# Fitting a two-helix minibinder to afamin

The target, an albumin domain of human afamin: TTEKSLKMVQQECKHFQNLGKDGLKYHYLIRLTKIAPQLSTEELVSLGEKMVTAFTTCCTLSEEFACVDNLADLVFGELCGVNENRTINPAVDHCCKTNFAFRRPCFESLKADKTYVPPPFSQDLFTFHADMCQSQNEELQRKTDRFLVNLVKLKHELTDEELQSLFTNFANVVDKCCKAESPEVCFNEESPKIGN

The starting minibinder, 67 residues long: LTKEEKAEMVLVMMELVAQKAMKRIKKKMKKKVKRGKSKKEAAEEIARAFNAMMMMIVKMVKQVGSN

The predicted pose of the binder on its target:
């Protein structure tokens, strides 16, 4: 398990090198939301930010594994503190009760919680208000982080084939609409007409 | 890479593309402000464009899952 844990740390640091800080954050937001969707969106965003800080701090050090054990385990301790007040799900509860040295590997081995049923769709969870352009970059980033978490809660079961097709479509529309005179009008016209 | 890891990477890339698009839209609106558009009008247009883009993602995701 220690060898597996070391390889995972090296892979996460490669994600940081390849995708930057934001890419690593999105990776953890998706991962945490899949294993513990019962946490609130705010809790998930906060935990994800802390996990990114732990890895970005540790990936520059020669003792990456020891560093991650100290900092990332504090983040899982925080999650487990929430679990003590309200049981999140059985898999999270199991990892929180596991020997301290194996807690991070336990969480890293978890799969998406298949028992989660999202609440009825609410457009408000995905709506950005006009004041976002007056927001600091940090506030805008947190709003987009919440968007991603809410999206994963909504449809965490999509296959890679479905997501790949969706991404290609999205990327093409973005490139077209960013060149348009009115990006807003372009995005509205390109949007699917039914999927509210 | 496993299927789950591939799907995760696609979502990561979608978020990165959306972030880059926001920067492109903001840059376009800065040019319009220099040519006389008010800062308030530009900010509101940026917000509506970003919201439209993000709602497009939601609609696309919902449409796939409604098969």
């Amino acid at each position: 398990t220690t060898e597996k844990s070391l390889k995972m740390v090296q892979q996460e640091c490669k994600h940081f090198q390849n995708l930057g800080k934001d890419g690593l954050k999105y990776h953890y937001l998706i991962r945490l939301t899949k294993i513990a969707p019962q946490l609130s969106t705010e809790e998930l965003v906060s935990l994800g930010e802390k996990m990114v800080t732990a890895f970005t701090t540790c990936c520059t050090l020669s003792e990456e594994f020891a560093c991650v054990d100290n900092l990332a385990d504090l983040v899982f301790g925080e999650l487990c503190g929430v679990n003590e007040n309200r049981t999140i799900n059985p898999a999270v509860d199991h990892c929180c009760k596991t020997n301290f040295a194996f807690r991070r590997p336990c969480f890293e081995s978890l799969k998406a919680d298949k028992t989660y049923v999202p609440p009825p769709f609410s457009q408000d969870l995905f709506t950005f208000h006009a004041d976002m352009c007056q927001s600091q970059n940090e506030e805008l980033q947190r709003k987009t982080d919440r968007f991603l978490v809410n999206l994963v809660k909504l449809k965490h079961e999509l296959t890679d084939e479905e997501l790949q097709s969706l991404f290609t479509n999205f990327a093409n529309v973005v490139d077209k609409c960013c060149k348009a005179e009115s990006p807003e009008v372009c995005f509205n016209e390109e949007s699917p007409k039914i999927g509210n | 890479l496993t299927k789950e890891e591939k799907a995760e990477m696609v979502l990561v890339m979608m978020e990165l593309v959306a972030q880059k698009a926001m920067k492109r839209i903001k840059k376009k609106m800065k040019k319009k402000v220099k040519r006389g558009k008010s800062k308030k009008e530009a900010a509101e247009e940026i917000a509506r464009a970003f919201n439209a883009m993000m709602m497009m993602i939601v609609k696309m995701v919902k449409q796939v899952g409604s098969n």

The binder lays two helices across a mostly helical site. Helix 1 runs past afamin's Y26, I30 and F167, while helix 2 meets afamin's F128, F147, F170 and F187. Every structure and binding outcome described here comes from prediction, and none has been measured.

Each mutant is compared with the parent sequence, meaning the best design up to that point. Its substitutions carry forward only if it becomes the new parent.

## Along the two helices

What happens when K6Y in helix 1 is combined with A49R in helix 2?

Result: The calculation strongly disfavors the pair. In the parent, binder K6 rests against afamin's D160, and binder A49 against its P183 and E184. The mutant cannot be placed reliably on the target, so there are no new contacts to interpret. Arginine may be too bulky for the alanine's space, but either substitution could be responsible.

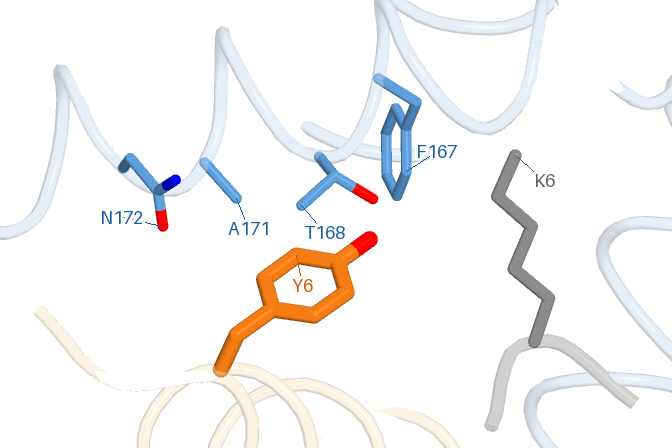
K6Y near afamin's F167, T168, A171 and N172, with the old binder overlaid on the new pose (old side chain gray, new one orange, target residues blue). The close-ups each come from a single predicted structure, whose polar contacts are dashed; a bond that most other predictions lack is treated as absent in the text.

What does E15M do in the middle of helix 1?

Result: The modelled interface improves greatly, and this mutant becomes the parent sequence. The glutamate lies against afamin's Y26 and L148. Methionine keeps both neighbors and also reaches the target's F147. A likely explanation is that burying a charge among these aromatic and aliphatic side chains is costly, whereas a flexible, nonpolar chain settles in easily.

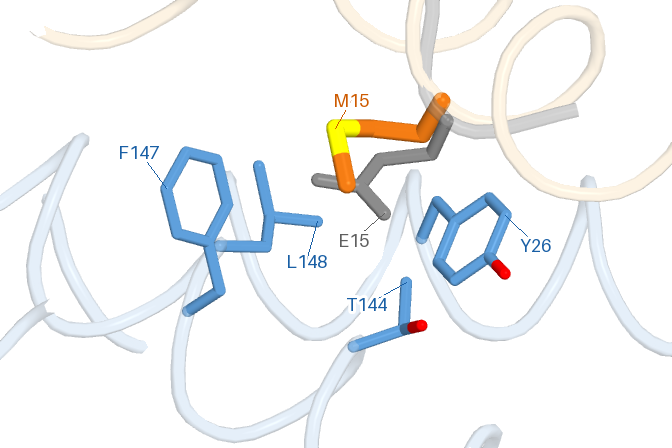
E15M with afamin's Y26, T144, F147 and L148.

How does the binder fare with K26S and R48H together?

Result: Predicted binding is about the same, so neither is kept. Serine gives up the lysine's hydrogen bond to afamin's N137 and only grazes its L140. Histidine stays against the target's E184 but loses the arginine's salt bridge. These polar links seem dispensable, at least when removed together.

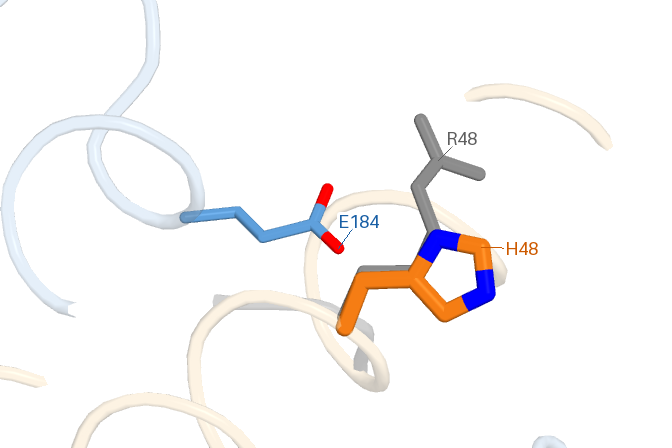
R48H beside afamin's E184.

## The far end of helix 2

Does V64R, which swaps a small hydrophobic residue for a long charged one, make a difference?

Result: The calculation has no real preference, and valine stays. Contact with afamin's E162 gives way to a hydrogen bond with its S165 and contact with its L166. Elsewhere, binder M14 loses touch with that same leucine, so gains and losses may cancel.

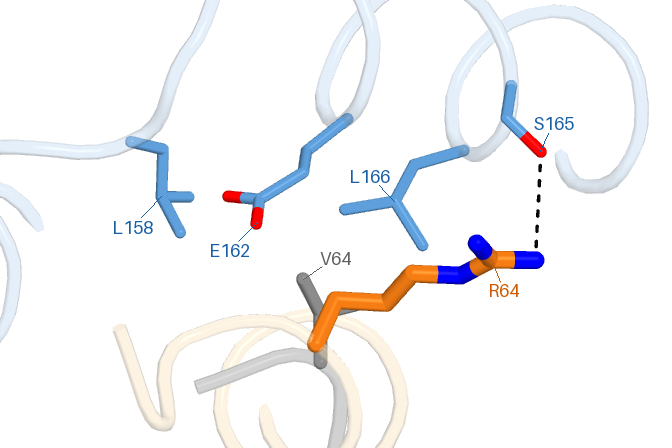
V64R with afamin's L158, E162, S165 and L166.

What about K59I, a little earlier in the helix?

Result: This mutant is expected to be a stronger binder and takes over as the parent sequence. Lysine and isoleucine both lean on afamin's P192, and a nonpolar side chain plausibly suits the proline ring better. The effect could also be indirect: binder M22 gains contact with the target's F128 and L140, although some other hydrophobic contacts disappear.

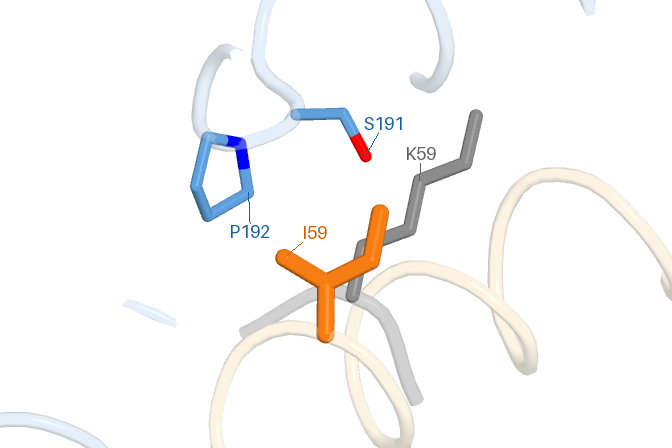
K59I beside afamin's S191 and P192.

## The middle and end of helix 1

How does M15R compare with the parent?

Result: The modelled interface deteriorates sharply, and methionine is retained. Arginine forms hydrogen bonds to afamin's Y26 and T144 but gives up the methionine's contacts with its F147 and L148. Both charged residues tried here fare much worse than methionine, which suggests that this patch prefers nonpolar packing even when hydrogen bonds are on offer.

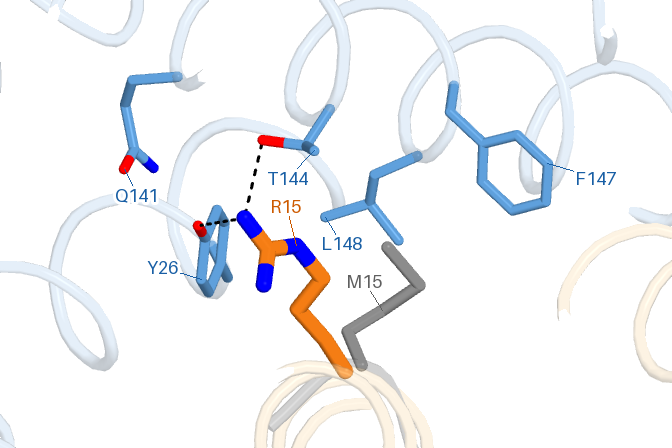
M15R with afamin's Y26, Q141, T144, F147 and L148.

K26R keeps the positive charge and changes its shape. Does that matter?

Result: The mutant is predicted to bind more weakly, so lysine stays. Arginine preserves the hydrogen bond to afamin's N137 and adds contact with its L140, so the local picture does not explain the decline. Losses elsewhere may contribute, as binder Q19 drops its hydrogen bond to target Q141 and binder M22 parts from target F128.

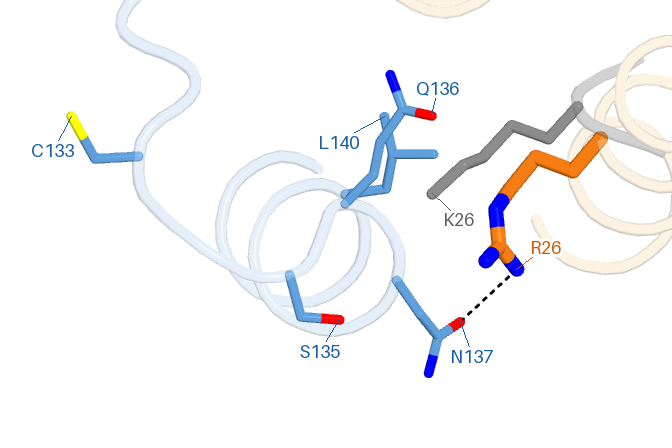
K26R near afamin's S135, Q136, N137 and L140.

What comes of making a nearby lysine hydrophobic with K28L?

Result: The modelled interface holds steady, and the parent is unchanged. Lysine donates a hydrogen bond to the backbone of afamin's A180, while leucine sits against its P183 instead. The polar and nonpolar contacts appear to be worth about the same here.

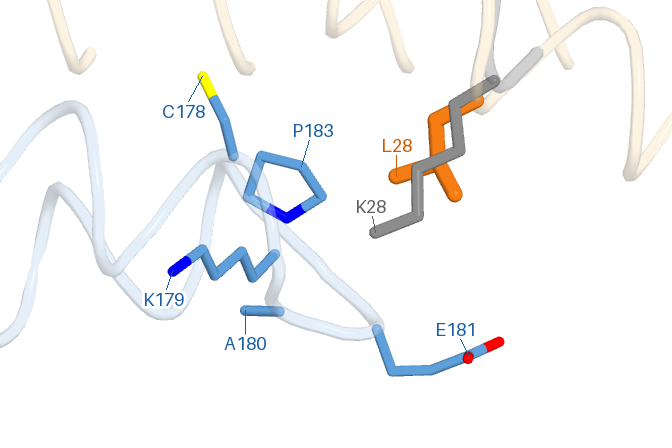
K28L with afamin's C178, A180, E181 and P183.

## The binding face of helix 2

What is the effect of introducing a charge with I46K?

Result: The calculation disfavors it, and it is set aside. Like isoleucine, lysine lies against afamin's C133, and it adds a hydrogen bond to that residue's backbone. The bond may not repay the cost of partly shielding a charge from water. Binder I25 also loses its contact with target C178.

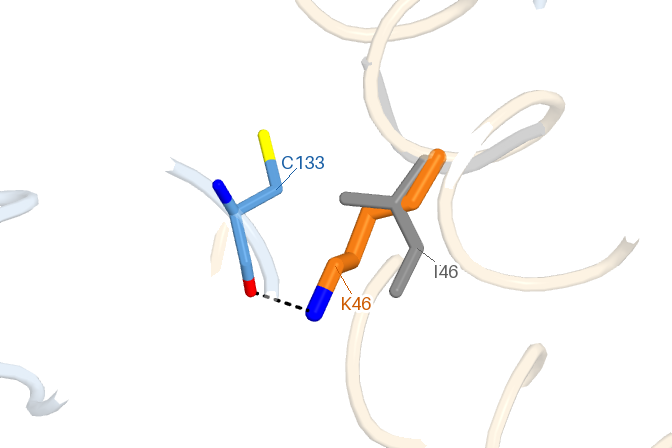
I46K beside afamin's C133.

What if one valine shrinks and another grows, with V58A and V61I?

Result: A weaker binder is expected, and both valines remain. Alanine still meets afamin's F126 and F147 but no longer reaches its F121. Isoleucine keeps the target's L151 and K155 as neighbors and adds its L166. Poorer filling of the aromatic cluster is a reasonable guess at the cause, though neither substitution is tested alone.

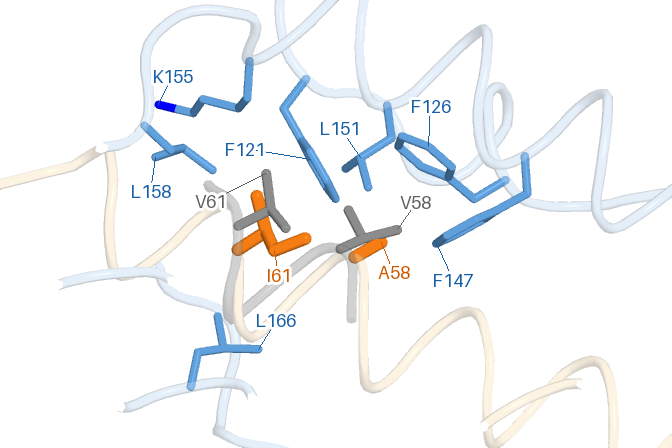
V58A and V61I with afamin's F121, F126, F147, L151, K155 and L166.

How do I46Q and M60I perform as a pair?

Result: The modelled interface improves, and both enter the parent sequence. Glutamine stays against afamin's C133 and hydrogen-bonds to its backbone, as the lysine of I46K does, but without a charge. Isoleucine holds the methionine's contacts with target L166 and F170 while trading target P192 for I194. The neutral donor, the branched hydrophobic side chain or both could account for the gain.

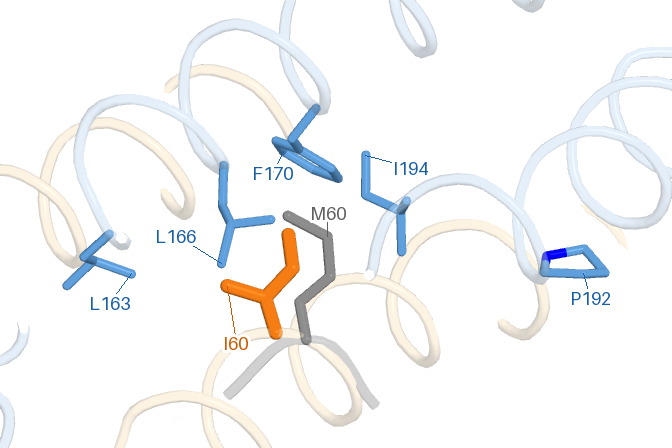
M60I with afamin's L166, F170, P192 and I194.

## The first turns of helix 1

What follows from replacing two lysines, with K3N here and K40H in helix 2?

Result: Little changes in the calculation, and the lysines stay. Asparagine exchanges a salt bridge with afamin's E161 for contact with its T159. At binder position 40, either side chain merely brushes the target's Q134. Salt bridges at the edge of an interface compete with water, which may be why this one is not missed.

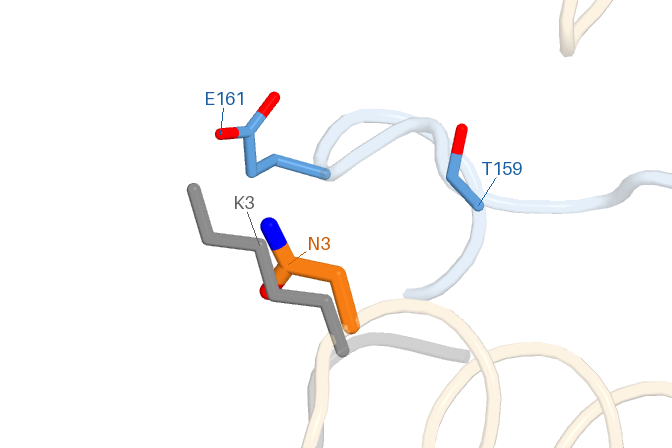
K3N beside afamin's T159 and E161.

What does another glutamate-to-methionine swap, E8M, do?

Result: Expected binding is essentially unchanged, so it is not adopted. The glutamate touches afamin's I30 and forms a salt bridge with its K34. Methionine loses the bridge and lies along the target's H27, I30 and R31. Unlike binder E15, this glutamate has a charged partner, so there may be little penalty for methionine to relieve.

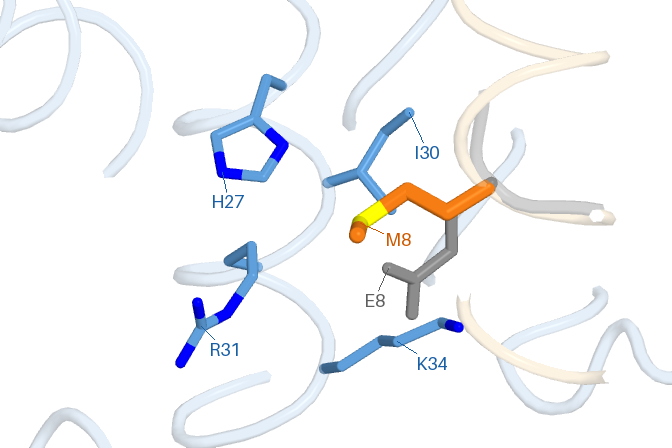
E8M with afamin's H27, I30, R31 and K34.

## Around the aromatic core

Where do Q19L and A52N, one removing an amide and one adding it, leave the design?

Result: The pair comes out level with the parent in the calculation and is not kept. Leucine cannot make the glutamine's hydrogen bonds to afamin's D22, Y26 and Q141, though it still touches the first and last. Asparagine adds a hydrogen bond to the backbone of target E184 and contact with target N188. Each substitution may be neutral, or they may offset each other.

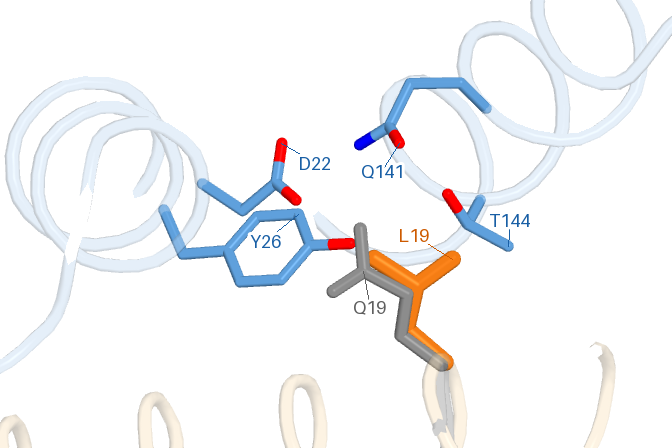
Q19L with afamin's D22, Y26, Q141 and T144.

Does shortening a polar side chain with Q63S have an effect?

Result: The modelled interface is much as before, and glutamine remains. It only skims afamin's G195, and serine makes similarly faint contact with the target's E162 and L166. The position probably contributes little with either residue.

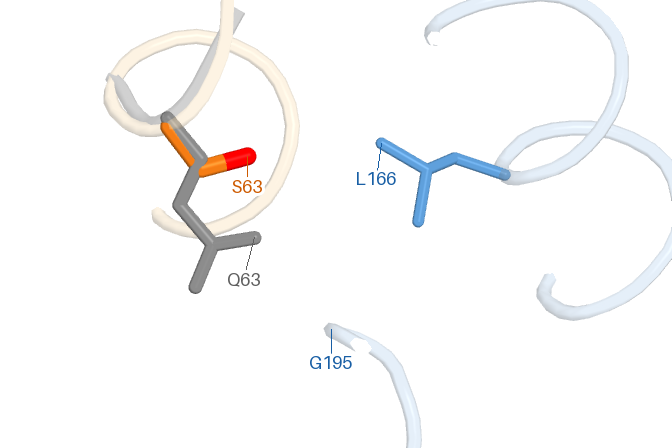
Q63S near afamin's L166 and G195.

How does the interface respond to M56L, one hydrophobic residue for another?

Result: Predicted affinity hardly moves, and methionine is kept. Leucine maintains contact with afamin's F170, F187 and S191 but falls short of its V173 and I194. Covering the two aromatic rings may be the main job at this position, and either side chain can do it.

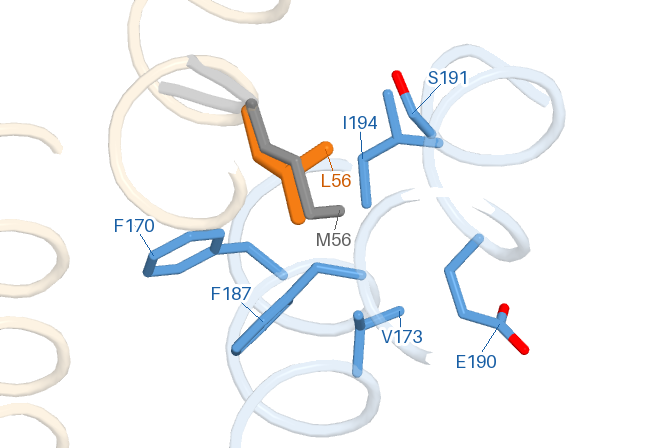
M56L with afamin's F170, V173, F187, S191 and I194.

## The charged ends of helix 1

What happens when arginine and lysine trade places in R24K and K32R?

Result: The calculation is indifferent, and the parent stands. Binder position 24 loses its salt bridge to afamin's D175 and most of its contact with target C178. Binder position 32 keeps its hydrogen bond to the backbone of target E181 and gains a salt bridge to that residue, perhaps making up the difference.

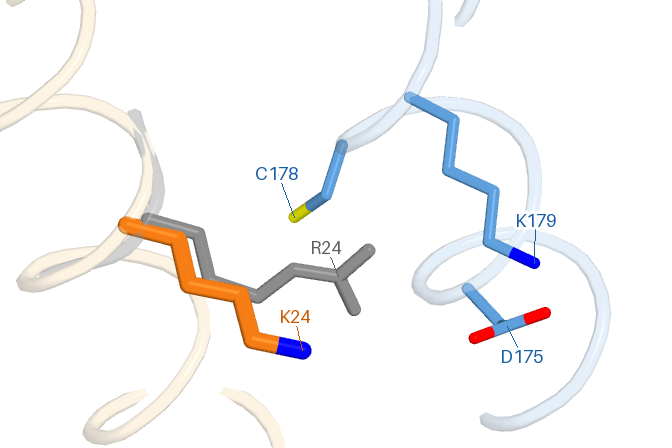
R24K with afamin's D175, C178 and K179.

What does removing a negative charge with E4Q do?

Result: The mutant is expected to bind about as well as the parent and is not carried forward. Glutamate forms a salt bridge with afamin's K34 and touches its T159. Glutamine instead hydrogen-bonds to the target's K34, E157 and L158 backbone, apparently an even exchange.

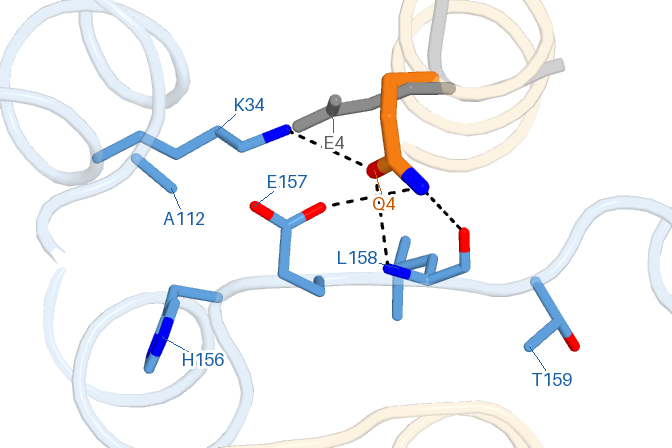
E4Q with afamin's K34, E157, L158 and T159.

## What afamin wants from a binder

The best design in the series carries E15M, I46Q, K59I and M60I. Its interface is predicted with confidence, and the calculation favors it over the start by a wide margin.

Its sequence: LTKEEKAEMVLVMMMLVAQKAMKRIKKKMKKKVKRGKSKKEAAEEQARAFNAMMMMIVIIVKQVGSN

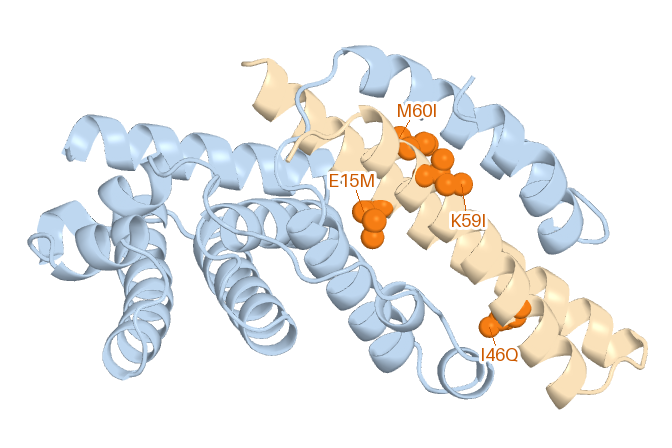
The whole final complex, with afamin in pale blue, the binder in pale orange and the side chains that differ from the start as orange spheres.

The predictions favor a hydrophobic core shared between the helices. The clearest preference is at binder position 15, where methionine meets afamin's Y26, F147 and L148. On helix 2 they favor isoleucine over lysine at position 59, and a neutral glutamine at 46 together with isoleucine at 60. Methionine and leucine serve about equally at binder position 56, against the target's F170 and F187. Binder V17, F50, M53 and M54 also cover afamin's aromatic residues in the model, though no mutant tests them.

The calculation disfavors either charge at binder position 15, lysine at 46 and arginine at 26, as well as V58A with V61I and, especially, K6Y with A49R. It tolerates the substitutions tried at binder positions 3, 4, 8, 28, 63 and 64. Overall, the predictions favor well-matched nonpolar side chains against afamin's aromatic patches, and an extra hydrogen bond or salt bridge is no guarantee of a better modelled interface.